The target is a pyridoxamine 5'-phosphate oxidase family protein from an Oscillospiraceae bacterium.

Target sequence: MVKNFEREIEKLIRRSKVCVLGSVDVNGYPNSKALFRPRKILGVKTFYLPTSIKSEHVSQVASNPRTSLYFFKRWFGFKGVLLVGNAEIITDTDVKEMLWEKKDLKIFAGGVTDPDYCVLKFTCINGRIFSKRDSQNFVVEGDKALSSDF

Starting nanobody, numbered sequentially along the chain: QVQLVETGGGLVQAGGSLRLSCVASGGVSSIINTGWFRQAPGKERDFVAGIDLEDGKLYYQDSVKGRFTISRDNAKNTVYLQMNSLKPEDTAVYYCKAEDLDSDNDDFNNDVWGRGTLVTVSS

The two are predicted to dock like this:
Amino acid sequence: MVKNFEREIEKLIRRSKVCVLGSVDVNGYPNSKALFRPRKILGVKTFYLPTSIKSEHVSQVASNPRTSLYFFKRWFGFKGVLLVGNAEIITDTDVKEMLWEKKDLKIFAGGVTDPDYCVLKFTCINGRIFSKRDSQNFVVEGDKALSSDF
Amino acid sequence: QVQLVETGGGLVQAGGSLRLSCVASGGVSSIINTGWFRQAPGKERDFVAGIDLEDGKLYYQDSVKGRFTISRDNAKNTVYLQMNSLKPEDTAVYYCKAEDLDSDNDDFNNDVWGRGTLVTVSS
């Protein structure tokens, strides 16, 4: 069932410059890394982030797709959202071109075709939103967040 | 890049009033929050008042509620802090802070600070 909190989730994600990617290492332990905000977002379902094939989180995702994204803000009290799902590494030229920005030349000197440049596509299954001392679970159906008791 | 300039500080007697201004310039269209913070001598910088520029919600530290009012003039890219019934414990350097959603820098910090304006409240 969709509630007004879906708008709050989208607002929080849009307003965050940084998110935390959670991934699973070869020994099965959780790892975390701060990344800049996803460059393309479809509802609360699909998130695209530019990244480097050389990064540890890319090798971890390639071995185990289970991932999370976490966003938070503290300006006027704490708000946070955990997104739980799967990620995959995409090297398709059309996806790389879709996300490419001129400033990326600072990291990927070869441009959009730089072999180190790849895309992490995160697909959300469910999550949890936090506000001060309250929280609410949700599941993702289509592009929408529906509250859930799980 | 966004720059913030505070004005309106000065010396005032207890019970008096001051109005601080924070004028934003540069890429101001992406500023989503503006707030006032203060740092008293020997203390950490504390939140005073803020405004969410997208929905207009106002926020105040408890110690200033009813005495201070934050407001904005979008035509002038200015956020004001009206300070009434001033007390000696309000003495501090007052800083304006803005959150710029579309900052082009490569660091993780969206926040922009002004240089501050001194408010001194004499007894």

All structures and binding effects described here are computed, and none has been measured.

## Candidate 1: positions 50, 103, 108 and 109

We begin with Gly50 to Leu, Ser103 to Gly, Phe108 to Ile and Asn109 to Tyr in the nanobody. Predicted affinity falls far below that of the starting design, which remains our template. Of these residues, only Phe108 in CDR3 makes substantial contact, lying against target Val18, Ala34 and Phe36. A shorter, branched isoleucine may fill that hydrophobic patch poorly, but the candidate cannot be placed reliably and any of the substitutions could be responsible.

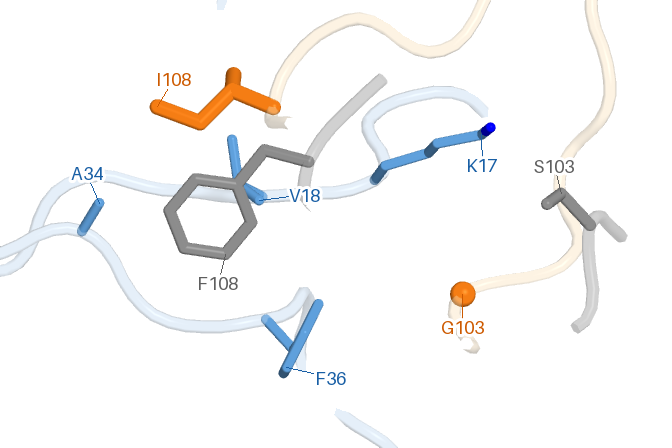
Phe108 to Ile and Ser103 to Gly, with old side chains gray, new ones orange, and target Lys17, Val18, Ala34 and Phe36 blue. These views use one predicted model apiece and draw its polar contacts as dashes; the text counts only contacts that most of the models share.

## Candidate 2: positions 35, 50, 59 and 97

Here the substitutions are Gly35 to Arg, Gly50 to Ser, Tyr59 to Phe and Lys97 to Gly, and the result is a much looser predicted binder than the template. The nanobody's Tyr59 and Lys97 normally rest against target Phe76 and Trp75 respectively, with both glycines close by. Adding bulk at the glycines while deleting the lysine side chain may spoil the fit around these rings, though there is no dependable pose to check.

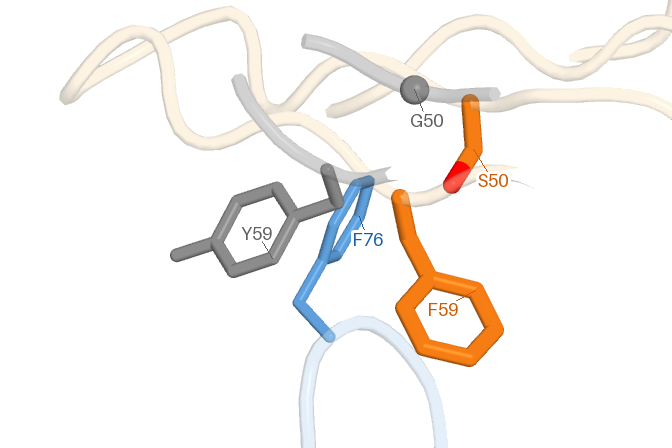
Tyr59 to Phe and Gly50 to Ser, with target Phe76.

## Candidate 3: positions 54, 55, 59 and 104

Carrying Glu54 to Lys, Asp55 to Asn, Tyr59 to Ile and Asp104 to Gly, the nanobody is expected to bind more weakly. In the template's CDR2, Glu54 forms salt bridges with target Arg14 and Arg15, and Asp55 with target Lys11. The new pose is uncertain, but reversing one charge and neutralizing the other probably suits this basic helix badly.

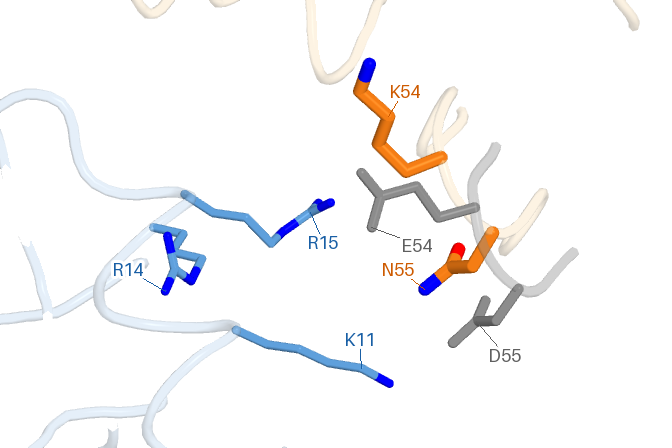
Glu54 to Lys and Asp55 to Asn, with target Lys11, Arg14 and Arg15.

## Candidate 4: positions 99 and 101

The computed verdict on Glu99 to Trp with Leu101 to Asp is weaker binding. The template's Glu99 pairs with target Lys73 and hydrogen-bonds to target Trp75, while its Leu101 leans on target Arg15. Tryptophan gives up the charge and aspartate gives up nonpolar surface. With the binding mode unresolved, either could be the cause.

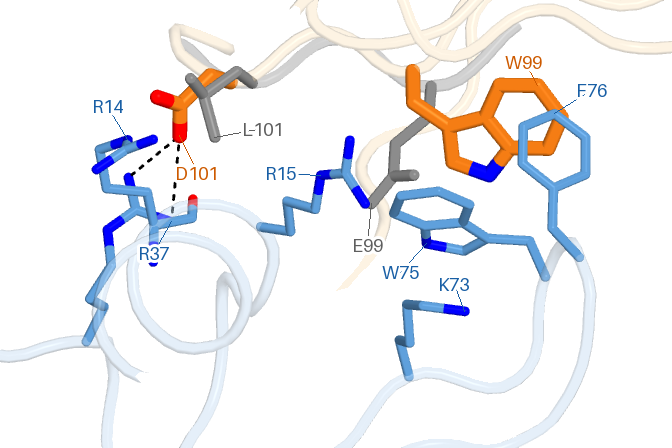
Glu99 to Trp and Leu101 to Asp, with target residues including Arg15, Lys73 and Trp75.

## Candidate 5: position 52

Next is Asp52 to Arg alone. Predicted affinity drops sharply. This CDR2 aspartate forms salt bridges with target Lys11 and Arg15, so an arginine presumably replaces attraction with repulsion and adds bulk. No convincing complex emerges, but the loss belongs to this position.

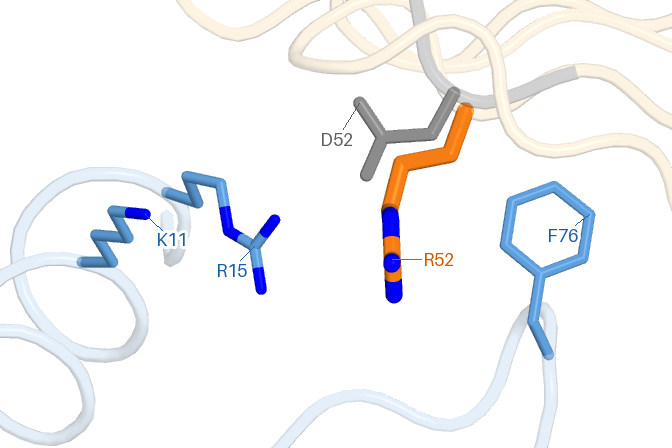
Asp52 to Arg, with target Lys11, Arg15 and Phe76.

## Candidate 6: position 32

Now we evaluate Ile32 to Glu, which gives a looser predicted binder. In CDR1, Ile32 lies against target Arg15. An acid might seem a natural partner, but arginine also offers an aliphatic stem and a flat face. I suspect this position needs nonpolar contact, although the glutamate's placement is uncertain.

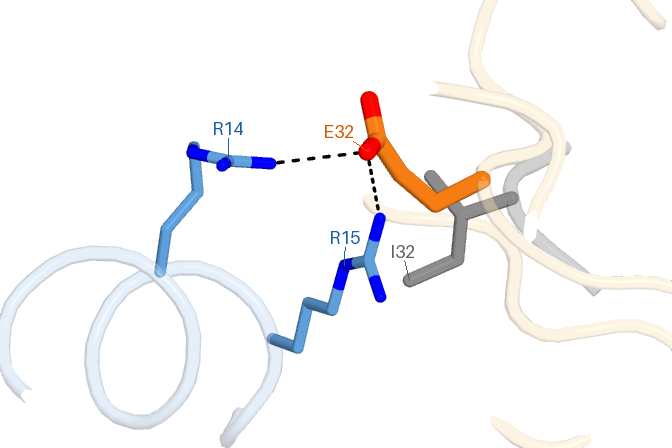
Ile32 to Glu, with target Arg14 and Arg15.

## Candidate 7: positions 34 and 103

With Thr34 to Val and Ser103 to Pro, the nanobody is expected to bind more strongly. Its Ser103 only grazed target Lys17, whereas Pro103 makes a backbone hydrogen bond with target Lys103. Nearby, the nanobody's Leu101 gains contact with target Lys17 as its Asn105 loses a hydrogen bond there. Val34 stays peripheral, near target Trp75 and Phe76. Proline may steady CDR3 in a useful shape, though the effects cannot be separated. Both substitutions enter the template.

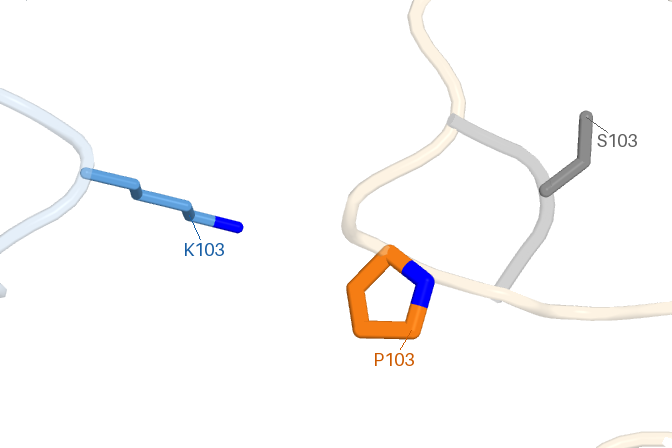
Ser103 to Pro, with target Lys103.

## Candidate 8: positions 51, 99, 107 and 110

For Ile51 to Val, Glu99 to Met, Asp107 to Trp and Asn110 to Gln, the computed verdict is much weaker binding. The template's Glu99 rests against target Trp75 and its Asp107 makes a backbone hydrogen bond with target Lys17, while the other two are marginal. Tryptophan may be too large for this part of CDR3, but without a trustworthy pose that is conjecture.

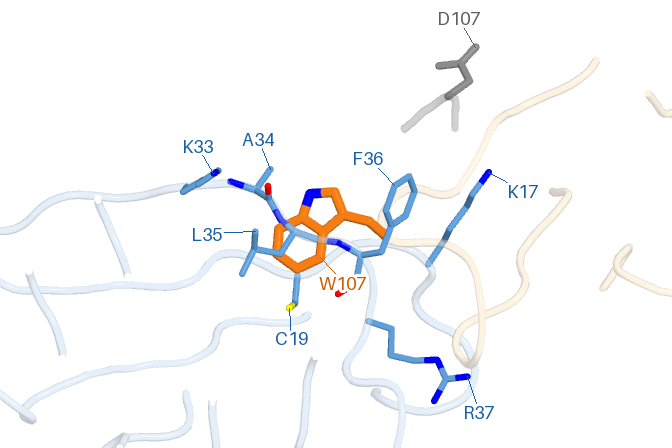
Asp107 to Trp, overlaid on the template's pose, with target residues including Lys17, Ala34 and Phe36.

## Candidate 9: position 107

This time Asp107 goes to Thr by itself. Predicted affinity declines. The backbone hydrogen bond with target Lys17 disappears, and threonine only brushes target Lys17 and Phe36. The nanobody's Leu101 and Asp111 also lose packing against target Lys17 and Trp75 respectively, although its Glu99 gains a hydrogen bond to that tryptophan. Since threonine has the same backbone groups, the aspartate side chain probably helps position the loop.

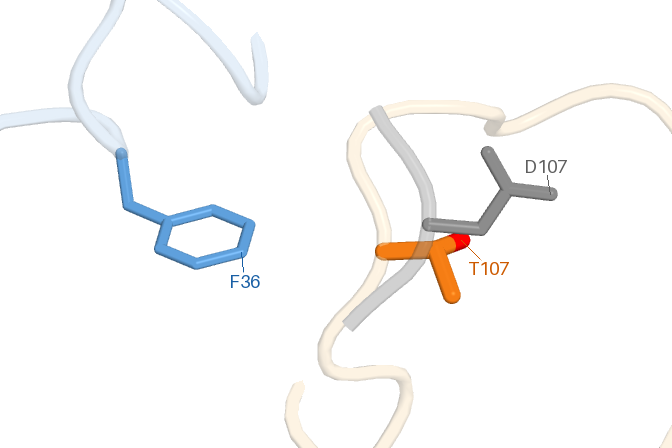
Asp107 to Thr, with target Phe36.

## Candidate 10: positions 54, 59, 98 and 102

Under evaluation are Glu54 to Val, Tyr59 to Leu, Ala98 to Pro and Asp102 to Ser, which yield a far looser predicted binder. Valine cannot make the salt bridges to target Arg14 and Arg15, and leucine removes the ring beside target Phe76. The CDR3 changes might also disturb the backbone hydrogen bond between Asp102 and target Lys17. The model is too uncertain to distinguish these explanations.

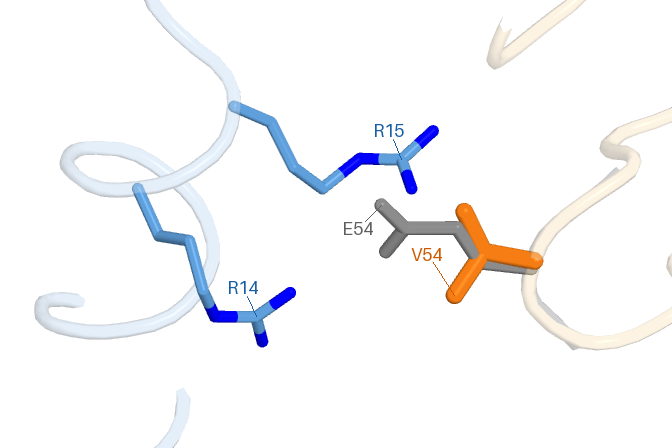
Glu54 to Val, overlaid on the template's pose, with target Arg14 and Arg15.

## Candidate 11: positions 52, 55, 104 and 108

Bearing Asp52 to Phe, Asp55 to Leu, Asp104 to Leu and Phe108 to Val, the nanobody is expected to bind far more weakly. In the template these aspartates pair with target Arg15, Lys11 and Lys103 respectively, which hydrophobic replacements cannot do. Valine also has less reach than phenylalanine across the target's hydrophobic patch. No credible pose remains, and the losses may well compound.

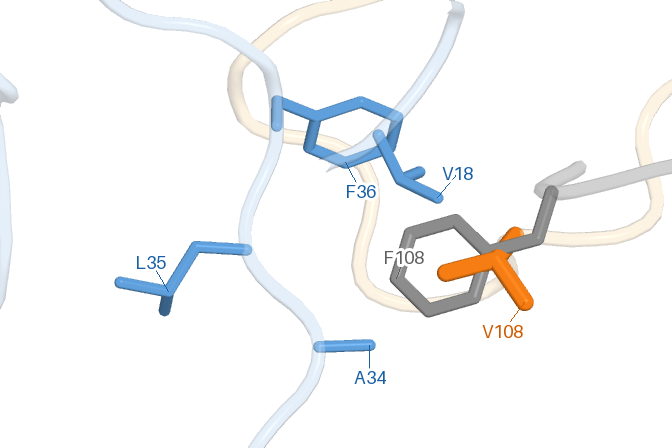
Phe108 to Val, with target Val18, Ala34, Leu35 and Phe36.

## Candidate 12: position 110

The computed verdict on Asn110 to Pro is stronger binding. The asparagine made only glancing contact with target Lys17, while the proline ring settles against it. Lysine's methylene chain suits a small nonpolar partner, and proline may also stiffen CDR3. The template takes on Pro110.

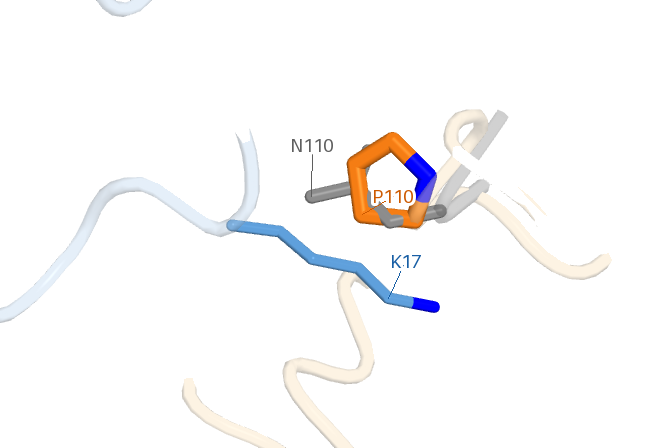
Asn110 to Pro, with target Lys17.

## Candidate 13: positions 28, 105, 108 and 109

Next come Val28 to Thr, Asn105 to Ser, Phe108 to Met and Asn109 to Asp. Predicted affinity improves. The nanobody's Ser105 hydrogen-bonds to target Lys17, where asparagine had a backbone hydrogen bond. Met108 covers target Val18, Ala34, Leu35 and Phe36 as phenylalanine did, so a ring is not essential. Thr28 makes no lasting contact, and Asp109 only skirts target Lys17. These similar contacts do not explain the gain, and all four substitutions go forward together.

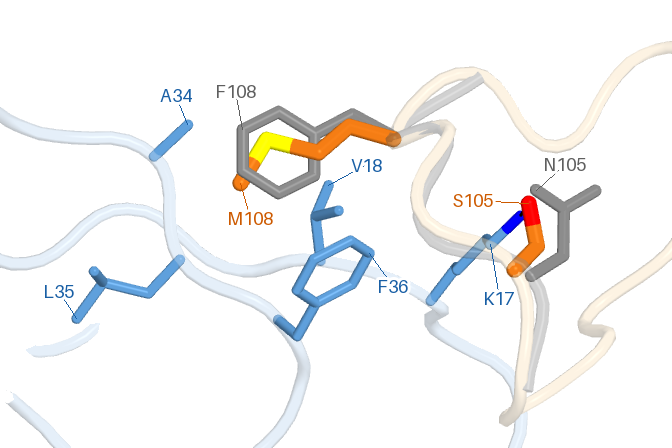
Phe108 to Met and Asn105 to Ser, with target Lys17, Val18, Ala34, Leu35 and Phe36.

## Candidate 14: positions 32, 59, 100 and 102

Here we assess Ile32 to Thr, Tyr59 to Met, Asp100 to Thr and Asp102 to Phe, and obtain a much looser predicted binder. The first two alter side chains that lie against target Arg15 and Phe76, and the others remove acids from the fringe of target Lys17. Both poorer packing and lost charge are plausible causes, but the pose is too doubtful to say.

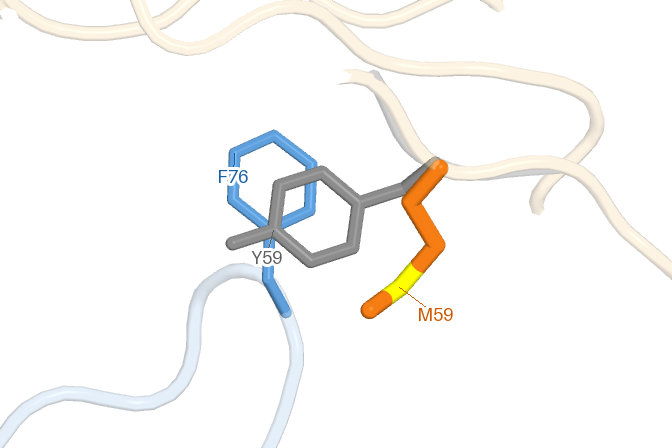
Tyr59 to Met, overlaid on the template's pose, with target Phe76.

## Candidate 15: positions 35 and 106

Carrying Gly35 to Ser and Asp106 to Asn, the nanobody is expected to bind much more weakly. Both positions touch the target only lightly before and after, so the visible changes are indirect. The nanobody's Asn33 loses its hydrogen bond to target Arg15, and both Asn33 and Glu99 lose packing against target Trp75, which meets framework Phe37 instead. Serine may shift the fit around that ring, though losing an acid near target Lys106 could also matter.

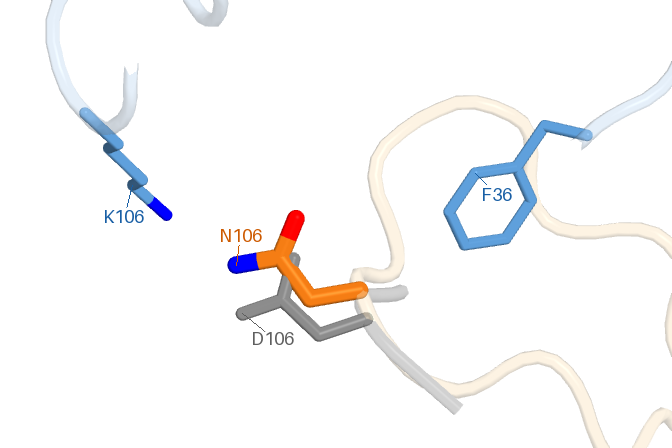
Asp106 to Asn, with target Phe36 and Lys106.

## Candidate 16: position 33

For Asn33 to Asp, the computed verdict is a large loss of binding. Aspartate keeps the contacts with target Trp75 and Phe76 and trades a hydrogen bond to target Arg15 for salt bridges with target Arg15 and Lys73. The nanobody's Glu99 also pairs with that lysine. However, Glu99 and Asp111 lose their hold on target Trp75, which again meets framework Phe37. I infer that burying a charge beside these rings and rearranging their neighbors costs more than the salt bridges return.

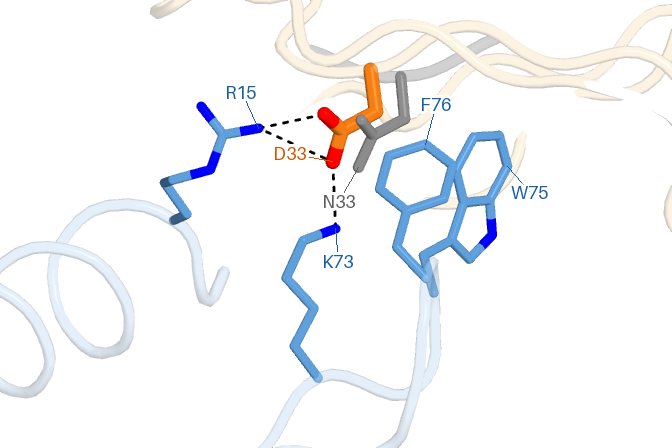
Asn33 to Asp, with target Arg15, Lys73, Trp75 and Phe76.

## Candidate 17: positions 52, 54, 101 and 104

Now come Asp52 to Ser, Glu54 to Asn, Leu101 to Val and Asp104 to Tyr. Predicted affinity goes down. CDR3 gains contacts, with Val101 reaching target Ser16 and Arg37, and Tyr104 lying against target Arg39, Glu101 and Lys103. But the replaced acids' salt bridges to target Arg14, Arg15 and Lys103 are gone, as is the one from the nanobody's Asp55 to target Lys11. The added contact apparently cannot make up for them.

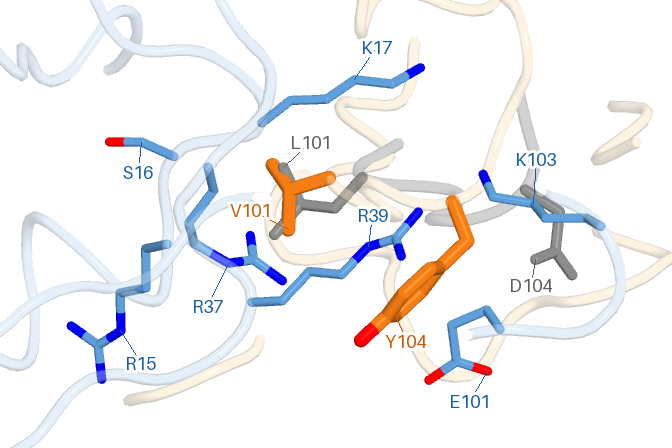
Leu101 to Val and Asp104 to Tyr, with target residues including Arg15, Arg37, Arg39 and Lys103.

## Candidate 18: positions 34, 52, 54 and 105

We evaluate Val34 to His, Asp52 to Met, Glu54 to Arg and Ser105 to Tyr, which give a far looser predicted binder. The nanobody's His34 remains peripheral, Met52 touches target Arg15 and Phe76 without any charge pairing, and Arg54 makes no stable contact. Tyr105 leaves target Lys17 for target Phe36, Asp104 and Ile107. The nanobody's Asn33 and Asp55 also lose their bonds to the basic helix, so I suspect that losing this anchor outweighs the tyrosine's new contacts.

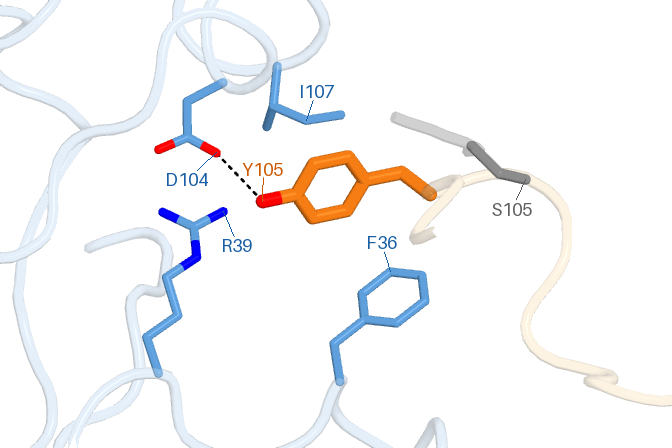
Ser105 to Tyr, with target Phe36, Arg39, Asp104 and Ile107.

## What the predictions favor

The best design is candidate 13, with a confidently modelled interface and far stronger predicted binding than the starting nanobody. It carries Val28 to Thr, Thr34 to Val, Ser103 to Pro, Asn105 to Ser, Phe108 to Met, Asn109 to Asp and Asn110 to Pro.

Final sequence: QVQLVETGGGLVQAGGSLRLSCVASGGTSSIINVGWFRQAPGKERDFVAGIDLEDGKLYYQDSVKGRFTISRDNAKNTVYLQMNSLKPEDTAVYYCKAEDLDPDSDDMDPDVWGRGTLVTVSS

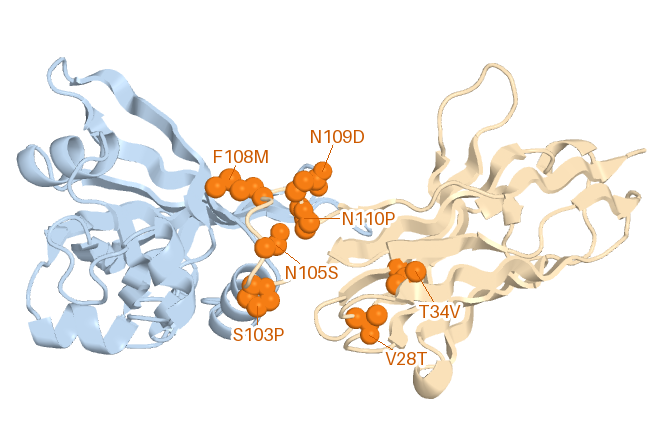
The final complex, with the target pale blue, the nanobody pale orange and the substituted side chains as orange spheres.

Against target Lys11, Arg14 and Arg15, the predictions favor acids at nanobody positions 52, 54 and 55, with nonpolar Ile32 and Leu101 alongside. Around target Trp75 and Phe76, they favor keeping a neutral Asn33 together with Phe47, Tyr59, Lys97, Glu99 and Asp111. Gly35 and Gly50 are probably best left small, although neither was tested alone.

In CDR3, the favored arrangement has Ser105, Asp107 and Pro110 meeting target Lys17, and Pro103 and Asp104 meeting target Lys103. Position 108 appears to need a long hydrophobic side chain, methionine or phenylalanine, for the target patch formed by Val18, Ala34, Leu35 and Phe36.

The predictions argue against placing positive charge opposite the basic helix or trading its salt bridges for extra packing. They equally discourage acids at nanobody positions 32 and 33, even with an arginine next door, and changes that disturb the fit around target Trp75.